# Fitting a nanobody to a greasy strand with acidic neighbours

## The chemical problem

The target is the DUF6898 domain-containing protein from a Rhodospirillaceae bacterium; the chain shown may be one domain of it. The binder is a nanobody, a single antibody domain that reaches its target mainly through three loops, CDR1, CDR2 and CDR3. Residues are numbered sequentially along each chain as shown.

Target sequence: MAGDEVQLEEVLFEFIPNGRFVKVIAVDPISRVEIAMVGDRAASIDTLERLAIQKLKYVIAKKRDMRRAGTDNLF

Starting nanobody sequence: QVQLVESGGGLVQAEGSLRLSCLVSGDISGIYTLGWYRQAPGKQREFVARINSADYTKYADSVRGRFTISKDNSKKTLYLQMGSLQPEDTAVYYCRLRTFGAYWGQGTQVTVSS

Predicted structure:
Amino acid sequence: MAGDEVQLEEVLFEFIPNGRFVKVIAVDPISRVEIAMVGDRAASIDTLERLAIQKLKYVIAKKRDMRRAGTDNLF
Amino acid sequence: QVQLVESGGGLVQAEGSLRLSCLVSGDISGIYTLGWYRQAPGKQREFVARINSADYTKYADSVRGRFTISKDNSKKTLYLQMGSLQPEDTAVYYCRLRTFGAYWGQGTQVTVSS
């Protein structure tokens, strides 16, 4: 549903090359959720950022859904 | 504590050029985004351009091809080179830093006369 999609405004990125690969770190400064992914060093920066944002949105949505379902509500 | 100070605004004729500067005081090492926003009288503040710590840039469609954002890490300064200026570019231009916090400068006035 459109109202359940995570919306991000500003995302902070870090790129750490390692051989043929690059570690991409993406941070949402509002929720403070951080993810990492490994990408192809030859991929464009736009592609790497898009993929990292997709993963970041997924993780944020999953954390939100766990709170709504009461998964963190053991006390 | 981080402070942002814009300079370089002024009055310029249409089709002219202007270079804005934003001096960043404080430690901004690590992951961040620096950007320019503008606000014309009676309008909402709008995005102009941004550059992140890895030098990736983005521009608003209205300025693409005319404005260039850059930074000089040694001088802790963000720049906006504005070319082909038009009266609709008249606004107060603001520098913004995003880390886990968000910081704004006080703004610098750009006025483009026809």
């Amino acid at each position: 549903m459109a109202g359940d999609e995570v919306q991000l405004e500003e995302v902070l990125f870090e790129f750490i090359p390692n051989g043929r690969f690059v570690k991409v770190i993406a941070v949402d400064p509002i929720s403070r959720v951080e993810i990492a992914m490994v990408g192809d060093r030859a991929a464009s920066i736009d592609t790497l950022e898009r993929l990292a944002i997709q993963k970041l949105k997924y993780v944020i949505a999953k954390k939100r859904d766990m709170r709504r379902a009461g998964t963190d509500n053991l006390f | 504590q981080v402070q942002l100070v814009e300079s370089g605004g002024g009055l310029v004729q249409a089709e002219g050029s202007l270079r804005l500067s934003c001096l960043v005081s404080g430690d901004i090492s690590g992951i961040y985004t620096l950007g320019w926003y503008r606000q014309a009288p009676g309008k909402q503040r709008e995005f102009v351009a941004r550059i992140n710590s890895a030098d990736y840039t983005k521009y608003a469609d209205s300025v693409r091809g005319r404005f260039t954002i850059s930074k000089d890490n040694s001088k802790k300064t963000l720049y906006l080179q504005m070319g082909s200026l038009q009266p609709e570019d008249t606004a107060v231009y603001y520098c913004r830093l995003r880390t886990f916090g968000a910081y704004w400068g006080q703004g610098t006035q750009v006025t483009v006369s026809s």

The site poses a mixed problem. Target strands present Leu12, Phe13, Phe15, Ile25 and Val27, which favour nonpolar contact, but acidic residues lie among and around them: Glu10, Glu14 and, on a helix, Glu49. A binder has to cover the greasy surface without leaving the acids unanswered. The starting nanobody sets Ile31 of CDR1 on Leu12, Phe13 and Glu14, Tyr56 of CDR2 on Ile45, and Arg96, Arg98 and Phe100 of CDR3 along Glu10, Leu12, Val27, Pro29 and Arg32.

Each variant below is built on the reference, meaning the best design so far. Both the structures and the shifts in binding are a computational model's predictions; nobody has observed them in an experiment.

## The edge of CDR2 and the tip of CDR3

Applied to the reference, the mutation A54S is predicted to favor binding strongly. Ala54 of the nanobody sits in CDR2, where its methyl group only grazes target Phe15. Ser54 packs against Phe15 and also hydrogen-bonds to that residue's backbone. The likely benefit is the added hydroxyl, which gives a small side chain a polar partner on the strand. Ser54 enters the reference.

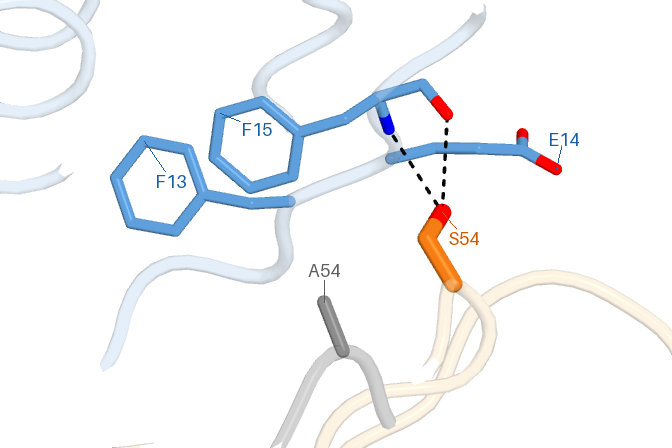
Close-up of A54S with target residues Phe13, Glu14 and Phe15 drawn; the old side chain is gray, the new one orange and the target blue. In every panel, a dashed line is a polar contact in that particular model; the description keeps to bonds found in a majority of the models.

For the variant F100G, the predicted affinity shows a large loss. Phe100, in CDR3, lies against target Val27, Pro29 and Arg32. Gly100 has no side chain to put there and keeps only a slight contact with Pro29. Losing a broad aromatic surface from a largely nonpolar patch plausibly accounts for the result. Phe100 stays in the reference.

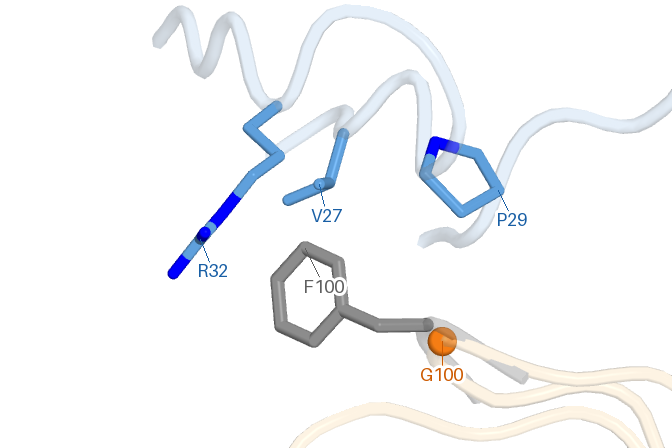
Close-up of F100G with target residues Val27, Pro29 and Arg32 drawn.

## CDR1 and CDR2 along the strand, with Arg98 beside them

What is modeled in this case is the triple variant I31L, N52V and Y56I, and it appears to impair binding to the target. In the reference, Ile31 packs on Leu12, Phe13, Glu14 and Val27; Leu31 keeps only Leu12 and Glu14. Asn52 gives up a hydrogen bond to the backbone of Phe13, and Val52 rests on Phe15 instead. Ile56 holds the same two neighbours as Tyr56, Phe15 and Ile45. Ser54 also loses its contacts with Phe15, and Arg98 its salt bridge with Glu10. The mutations arrive together, so the predicted loss cannot be assigned to one of them, and the reference is unchanged.

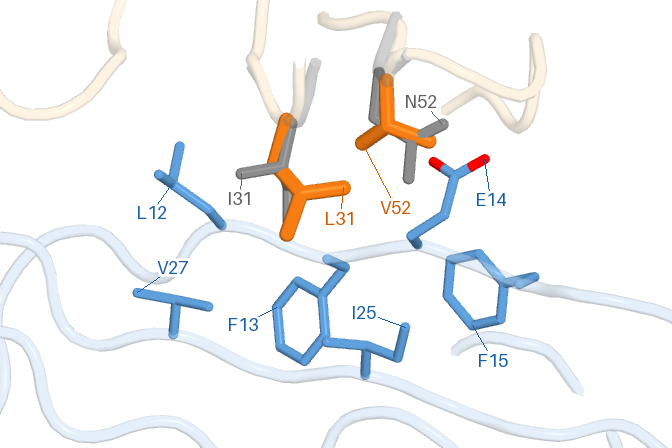
Close-up of I31L and N52V with target residues Leu12, Phe13, Glu14, Phe15, Ile25 and Val27 drawn.

I31P alone appears strongly detrimental to binding in the prediction. Where Ile31 packs firmly on the strand, Pro31 makes only faint contact with Leu12, Phe13 and Glu14 and none with Val27. Nearby, Asn52 drops its hydrogen bond to the Phe13 backbone. The weakened nonpolar contact is a reasonable explanation, at least with these neighbours around it. Ile31 remains.

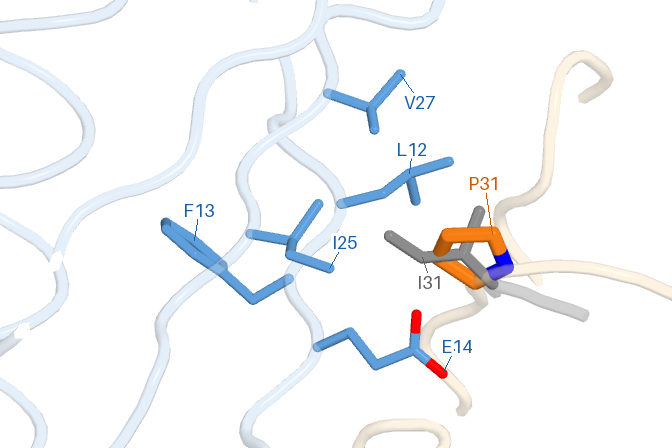
Close-up of I31P with target residues Leu12, Phe13, Glu14, Ile25 and Val27 drawn.

If we introduce R98S, what the model leads us to expect is looser binding. Arg98, in CDR3, packs on Glu10, Leu12 and Pro29 and forms a salt bridge with Glu10. Ser98 manages a hydrogen bond to Glu10 but no longer packs on Leu12 or Pro29. A short, neutral side chain probably replaces too little of what a long, positively charged one supplies beside an acid. Arg98 is kept.

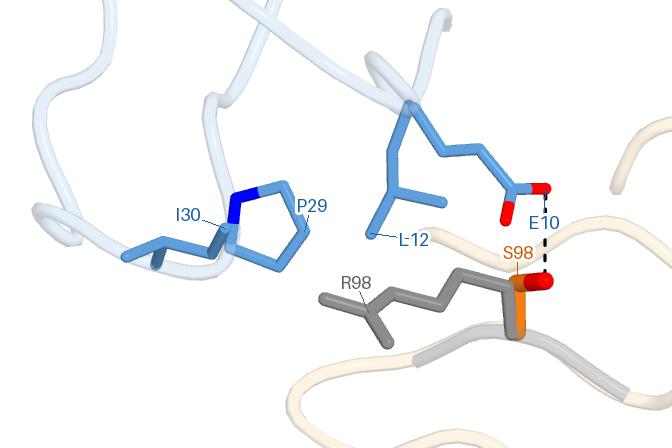
Close-up of R98S with target residues Glu10, Leu12, Pro29 and Ile30 drawn.

Relative to the reference, the combination of I31P, S54D and K58R is predicted to make the interaction with the target much weaker. Before the change, Ile31 covers the strand, Ser54 bonds to the Phe15 backbone, and Lys58 of CDR2 forms salt bridges with target Asp46 and Glu49. The model offers no reliable placement for the altered side chains, so contacts cannot explain the outcome. Asp54 does add negative charge near an acidic surface, which may be unhelpful, but its share is not isolated. None of the three is adopted.

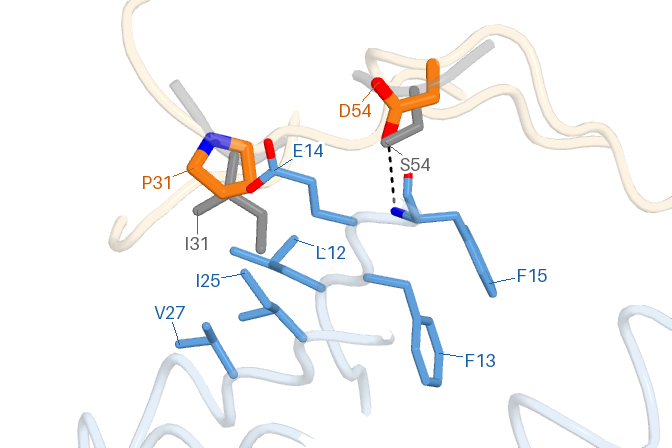
Close-up of I31P and S54D with target residues Leu12, Phe13, Glu14, Phe15, Ile25 and Val27 drawn.

Applied to the reference, I31P, S53K and Y56H together are predicted to favor binding. Here Pro31 packs on the same four residues as Ile31: Leu12, Phe13, Glu14 and Val27. Ser53, which only skims Phe13, becomes Lys53, packed on Glu14 and joined to it by a salt bridge. His56 retains Tyr56's contacts with Phe15 and Ile45. There are costs: Arg50 loses a salt bridge with Glu49, Arg98 one with Glu10, and Asn52 its hydrogen bond to the Phe13 backbone. The new opposite-charge pairing at Glu14 may help outweigh them. Since I31P by itself is predicted to do harm, its companions matter, though their separate shares are unknown. All three mutations join the reference.

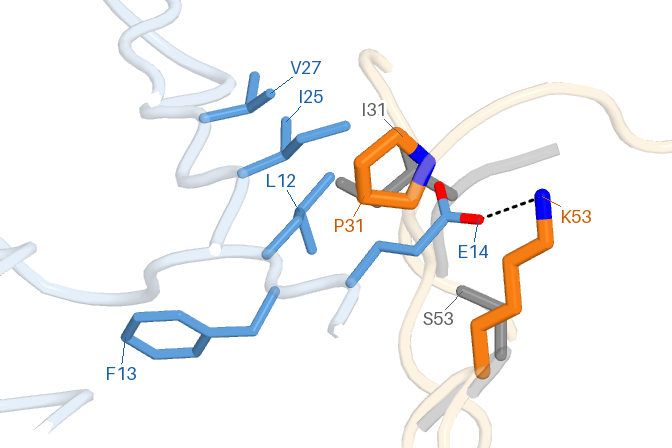
Close-up of I31P and S53K with target residues Leu12, Phe13, Glu14, Ile25 and Val27 drawn.

For the variant N52D, S54G and T99I, the predicted affinity shows a large loss. Asn52 now has only light contact with Phe13 and Glu49, while Ser54 is well engaged with Phe15; Thr99 of CDR3 lightly touches Leu12 and Pro29. The mutated side chains have no dependable modelled positions. Gly54 cannot supply the serine's side-chain hydrogen bond, which may contribute, but the three effects remain entangled. The reference keeps Asn52, Ser54 and Thr99.

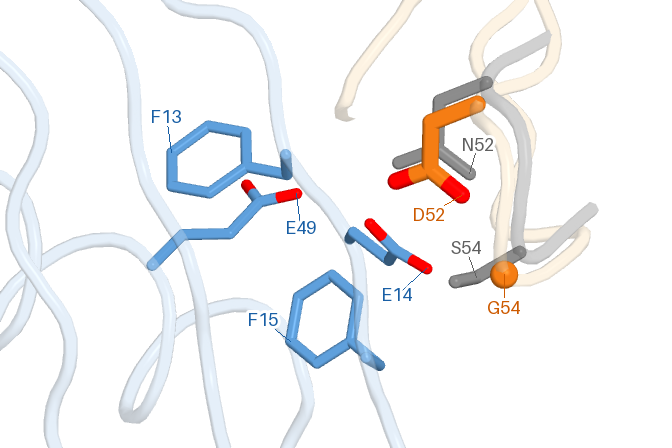
Close-up of N52D and S54G with target residues Phe13, Glu14, Phe15 and Glu49 drawn.

## CDR3 and the acidic end of the strand

What is modeled in this case is A102L, and it appears to leave binding to the target unaffected. Neither Ala102 nor Leu102, in CDR3, has a lasting contact with the target, so the extra nonpolar bulk has nothing evident to act on. Arg98 regains a salt bridge with Glu10 in this model, yet no predicted benefit follows. Ala102 is retained.

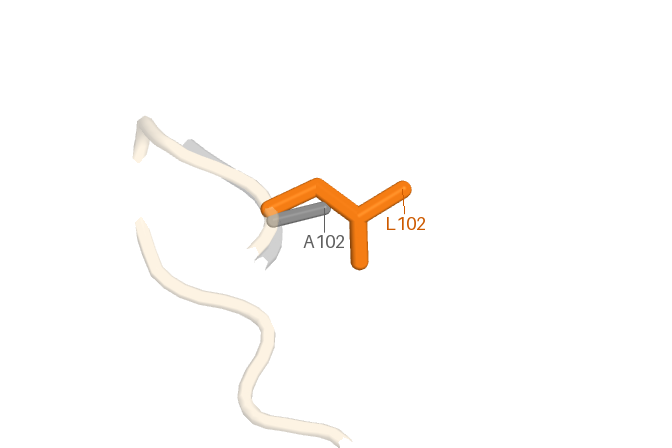
Close-up of A102L, where no target residue is close enough to be drawn.

N52Y appears strongly detrimental to binding by the model's estimate. Asn52 is a light neighbour of Phe13 and Glu49, whereas Tyr52 packs on Phe13. Arg96 gains packing on Glu10, and Arg98 a salt bridge with it. Against this, Pro31 loses Phe13 and Val27, and Lys53 no longer packs on Glu14. The bulk of tyrosine may be crowding its neighbours, trading several contacts for its own. Asn52 stays.

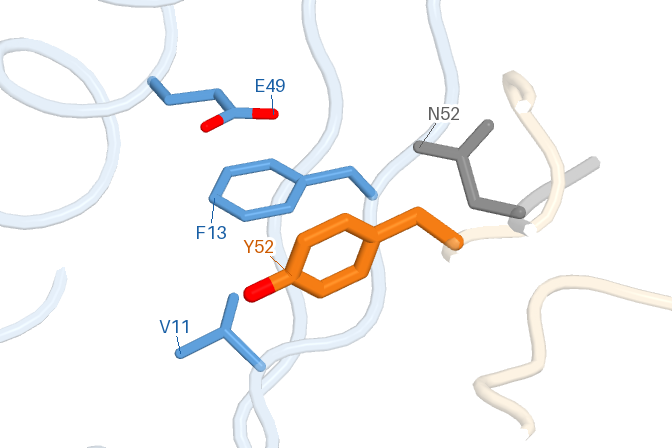
Close-up of N52Y with target residues Val11, Phe13 and Glu49 drawn.

If we introduce R98I, what we can expect from the prediction is much looser binding. Arg98 packs on Glu10, Leu12 and Pro29 in the current reference, without a steady salt bridge. Ile98 still packs on Glu10 and Leu12 but loses Pro29, as does Phe100. A nonpolar side chain also brings no positive charge to Glu10, a plausible part of the penalty. The arginine is not replaced.

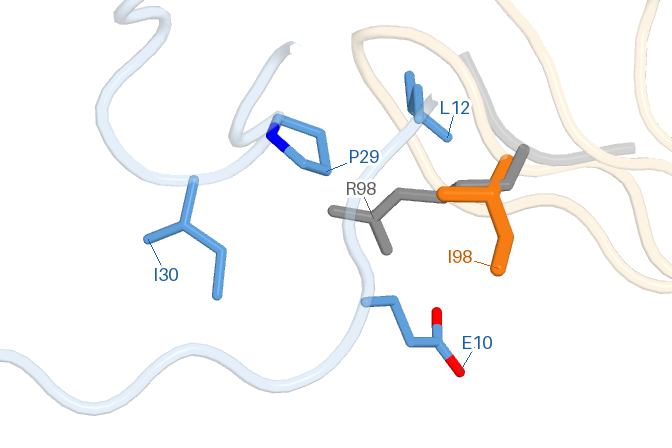
Close-up of R98I with target residues Glu10, Leu12, Pro29 and Ile30 drawn.

Relative to the reference, R96L is predicted to make the interaction with the target much weaker. Arg96, also in CDR3, holds a salt bridge with Glu10; Leu96 has no lasting contact with the target. The simplest inference is that an uncharged side chain cannot answer the glutamate. Arg96 remains.

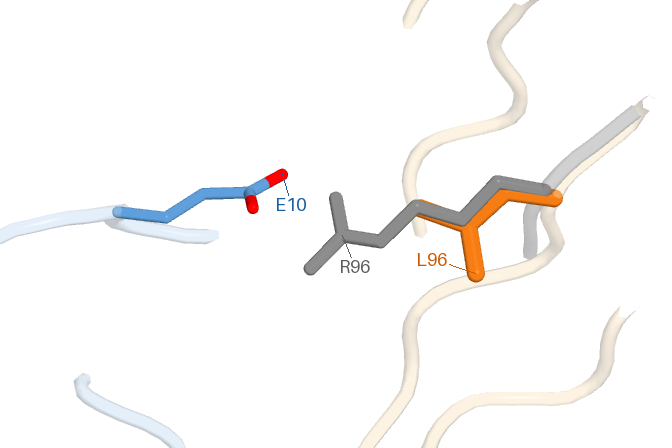
Close-up of R96L with target residue Glu10 drawn.

Applied to the reference, T33N is predicted to favor binding. Thr33, in CDR1, makes only marginal contact with Glu10 and Leu12. Asn33 hydrogen-bonds to Glu10 and packs on Leu12. Its larger polar side chain appears to suit a spot where an acid and a nonpolar residue lie side by side. Asn33 becomes part of the reference.

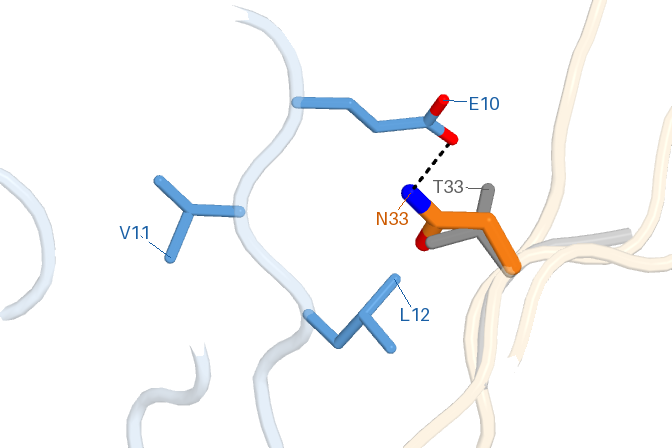
Close-up of T33N with target residues Glu10, Val11 and Leu12 drawn.

## The three loops together

For the variant N33S, S54D and R98K, the predicted affinity shows a large loss. The changes touch Asn33 at Glu10 and Leu12, Ser54 at Phe15, and Arg98 along Glu10, Leu12 and Pro29. With no trustworthy placement for the new side chains, the contacts give no explanation. Lys98 preserves the positive charge, but its own effect cannot be separated from the others. The reference is left as it was.

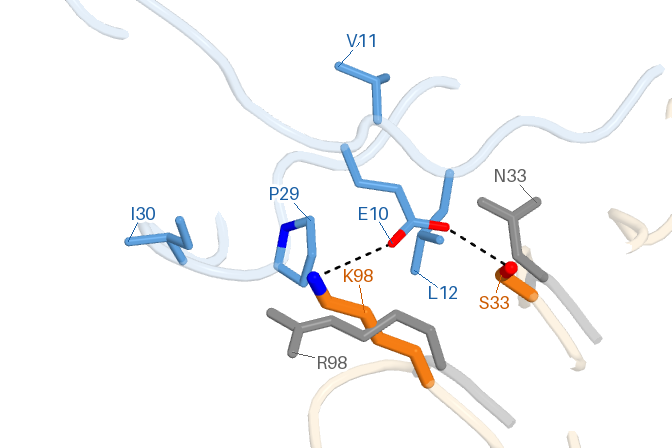
Close-up of R98K and N33S with target residues Glu10, Val11, Leu12, Pro29 and Ile30 drawn.

What is modeled in this case is S54A, and it appears to impair binding to the target strongly. Ala54 still packs on Phe15 but lacks the hydrogen bond to its backbone. New hydrogen bonds appear elsewhere, from Asn33 to the Val11 backbone and from Asn52 and His56 to Glu49, while His56 leaves Phe15. The missing hydroxyl is the likely reason, in keeping with the prediction for A54S. Ser54 is retained.

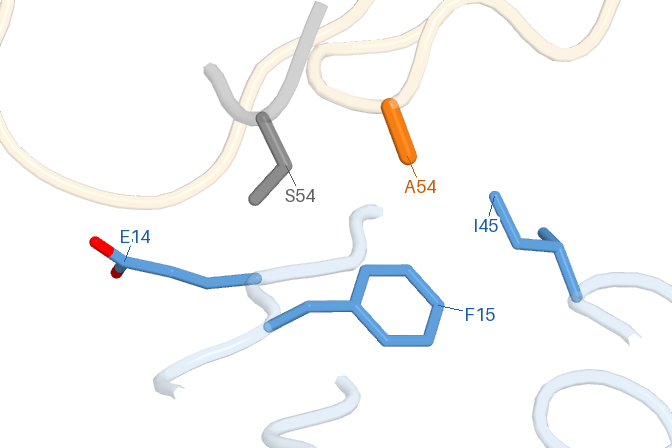
Close-up of S54A with target residues Glu14, Phe15 and Ile45 drawn.

P31S appears detrimental to binding, according to the model. Pro31 now covers Leu12, Phe13, Glu14, Ile25 and Val27. Ser31 gains a hydrogen bond to Glu14 but packs only on Leu12 and Glu14. One polar contact probably does not repay the nonpolar cover given up. Pro31 stays in place.

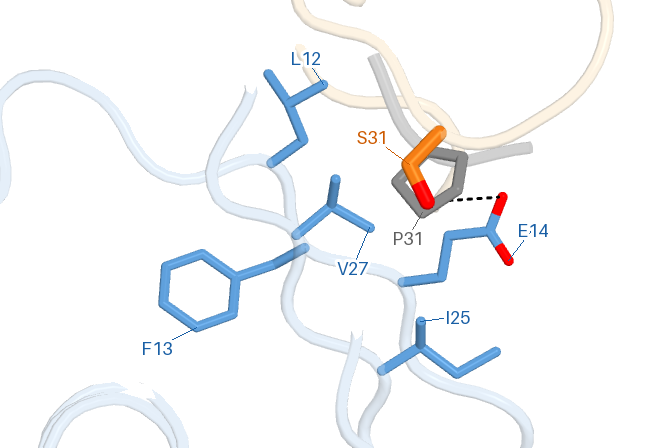
Close-up of P31S with target residues Leu12, Phe13, Glu14, Ile25 and Val27 drawn.

If we introduce K53H, what we should see, on the model's account, is much looser binding. Lys53 packs on Glu14 and pairs with it in a salt bridge; His53 only packs. Some polar contacts appear, including hydrogen bonds from Asn52 to Glu49 and from His56 to Asp46, but Ser54 loses its bond to the Phe15 backbone and His56 its packing there. Histidine is often uncharged near neutral pH, so a weaker answer to Glu14 is a fair inference. Lys53 is kept.

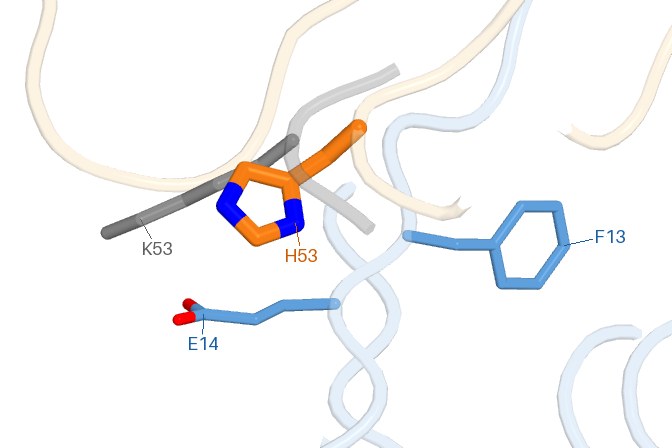
Close-up of K53H with target residues Phe13 and Glu14 drawn.

Relative to the reference, R96V is predicted to make the interaction with the target much weaker. Val96 has no steady target contact in place of Arg96's salt bridge with Glu10. As with leucine, a nonpolar side chain leaves that acid without its charged partner. Arg96 stays.

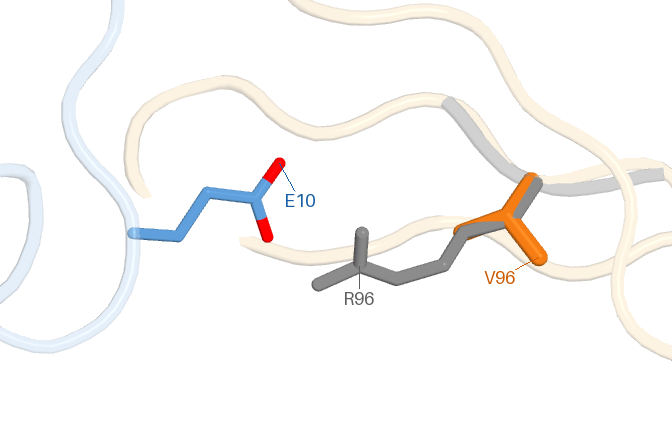
Close-up of R96V with target residue Glu10 drawn.

## The complete interface

The overall best design is therefore the reference carrying A54S, I31P, S53K, Y56H and T33N, with a large predicted improvement over the starting nanobody.

Final nanobody sequence: QVQLVESGGGLVQAEGSLRLSCLVSGDISGPYNLGWYRQAPGKQREFVARINKSDHTKYADSVRGRFTISKDNSKKTLYLQMGSLQPEDTAVYYCRLRTFGAYWGQGTQVTVSS

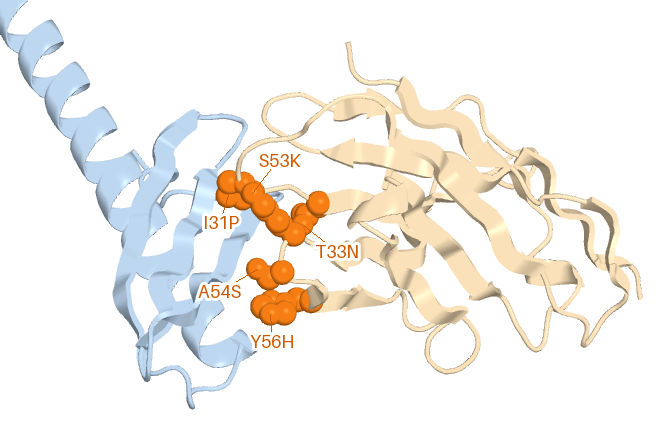
The whole final complex, with the target pale blue, the binder pale orange, and the side chains that differ from the start shown as orange spheres.

## What this target wants from a binder

The predictions favor a binder that covers the strand with nonpolar surface and meets its acids with positive or hydrogen-bonding groups. At position 100, a large aromatic side chain suits Val27, Pro29 and Arg32; glycine is best avoided. Position 31 needs compact nonpolar cover over Leu12, Phe13 and Val27. Proline serves there alongside Lys53 and His56, but not as a lone replacement for isoleucine, and serine is disfavored.

Glu10 calls for arginine at 96, where leucine and valine both fare badly, and for arginine at 98, where serine and isoleucine do. Lysine at 98 remains unresolved, having been modelled only in company. Asparagine at 33 adds a useful polar contact. At 53, lysine suits Glu14 better than histidine does.

Position 54 wants a small side chain with a hydroxyl: serine outperforms alanine in both directions, while aspartate and glycine appear only in unfavorable combinations. Asparagine at 52 is best kept, with tyrosine the one replacement shown to be harmful by itself. Histidine at 56 is acceptable in the final setting, though its own contribution is unknown. Position 102, away from the target, offers little to gain from added bulk.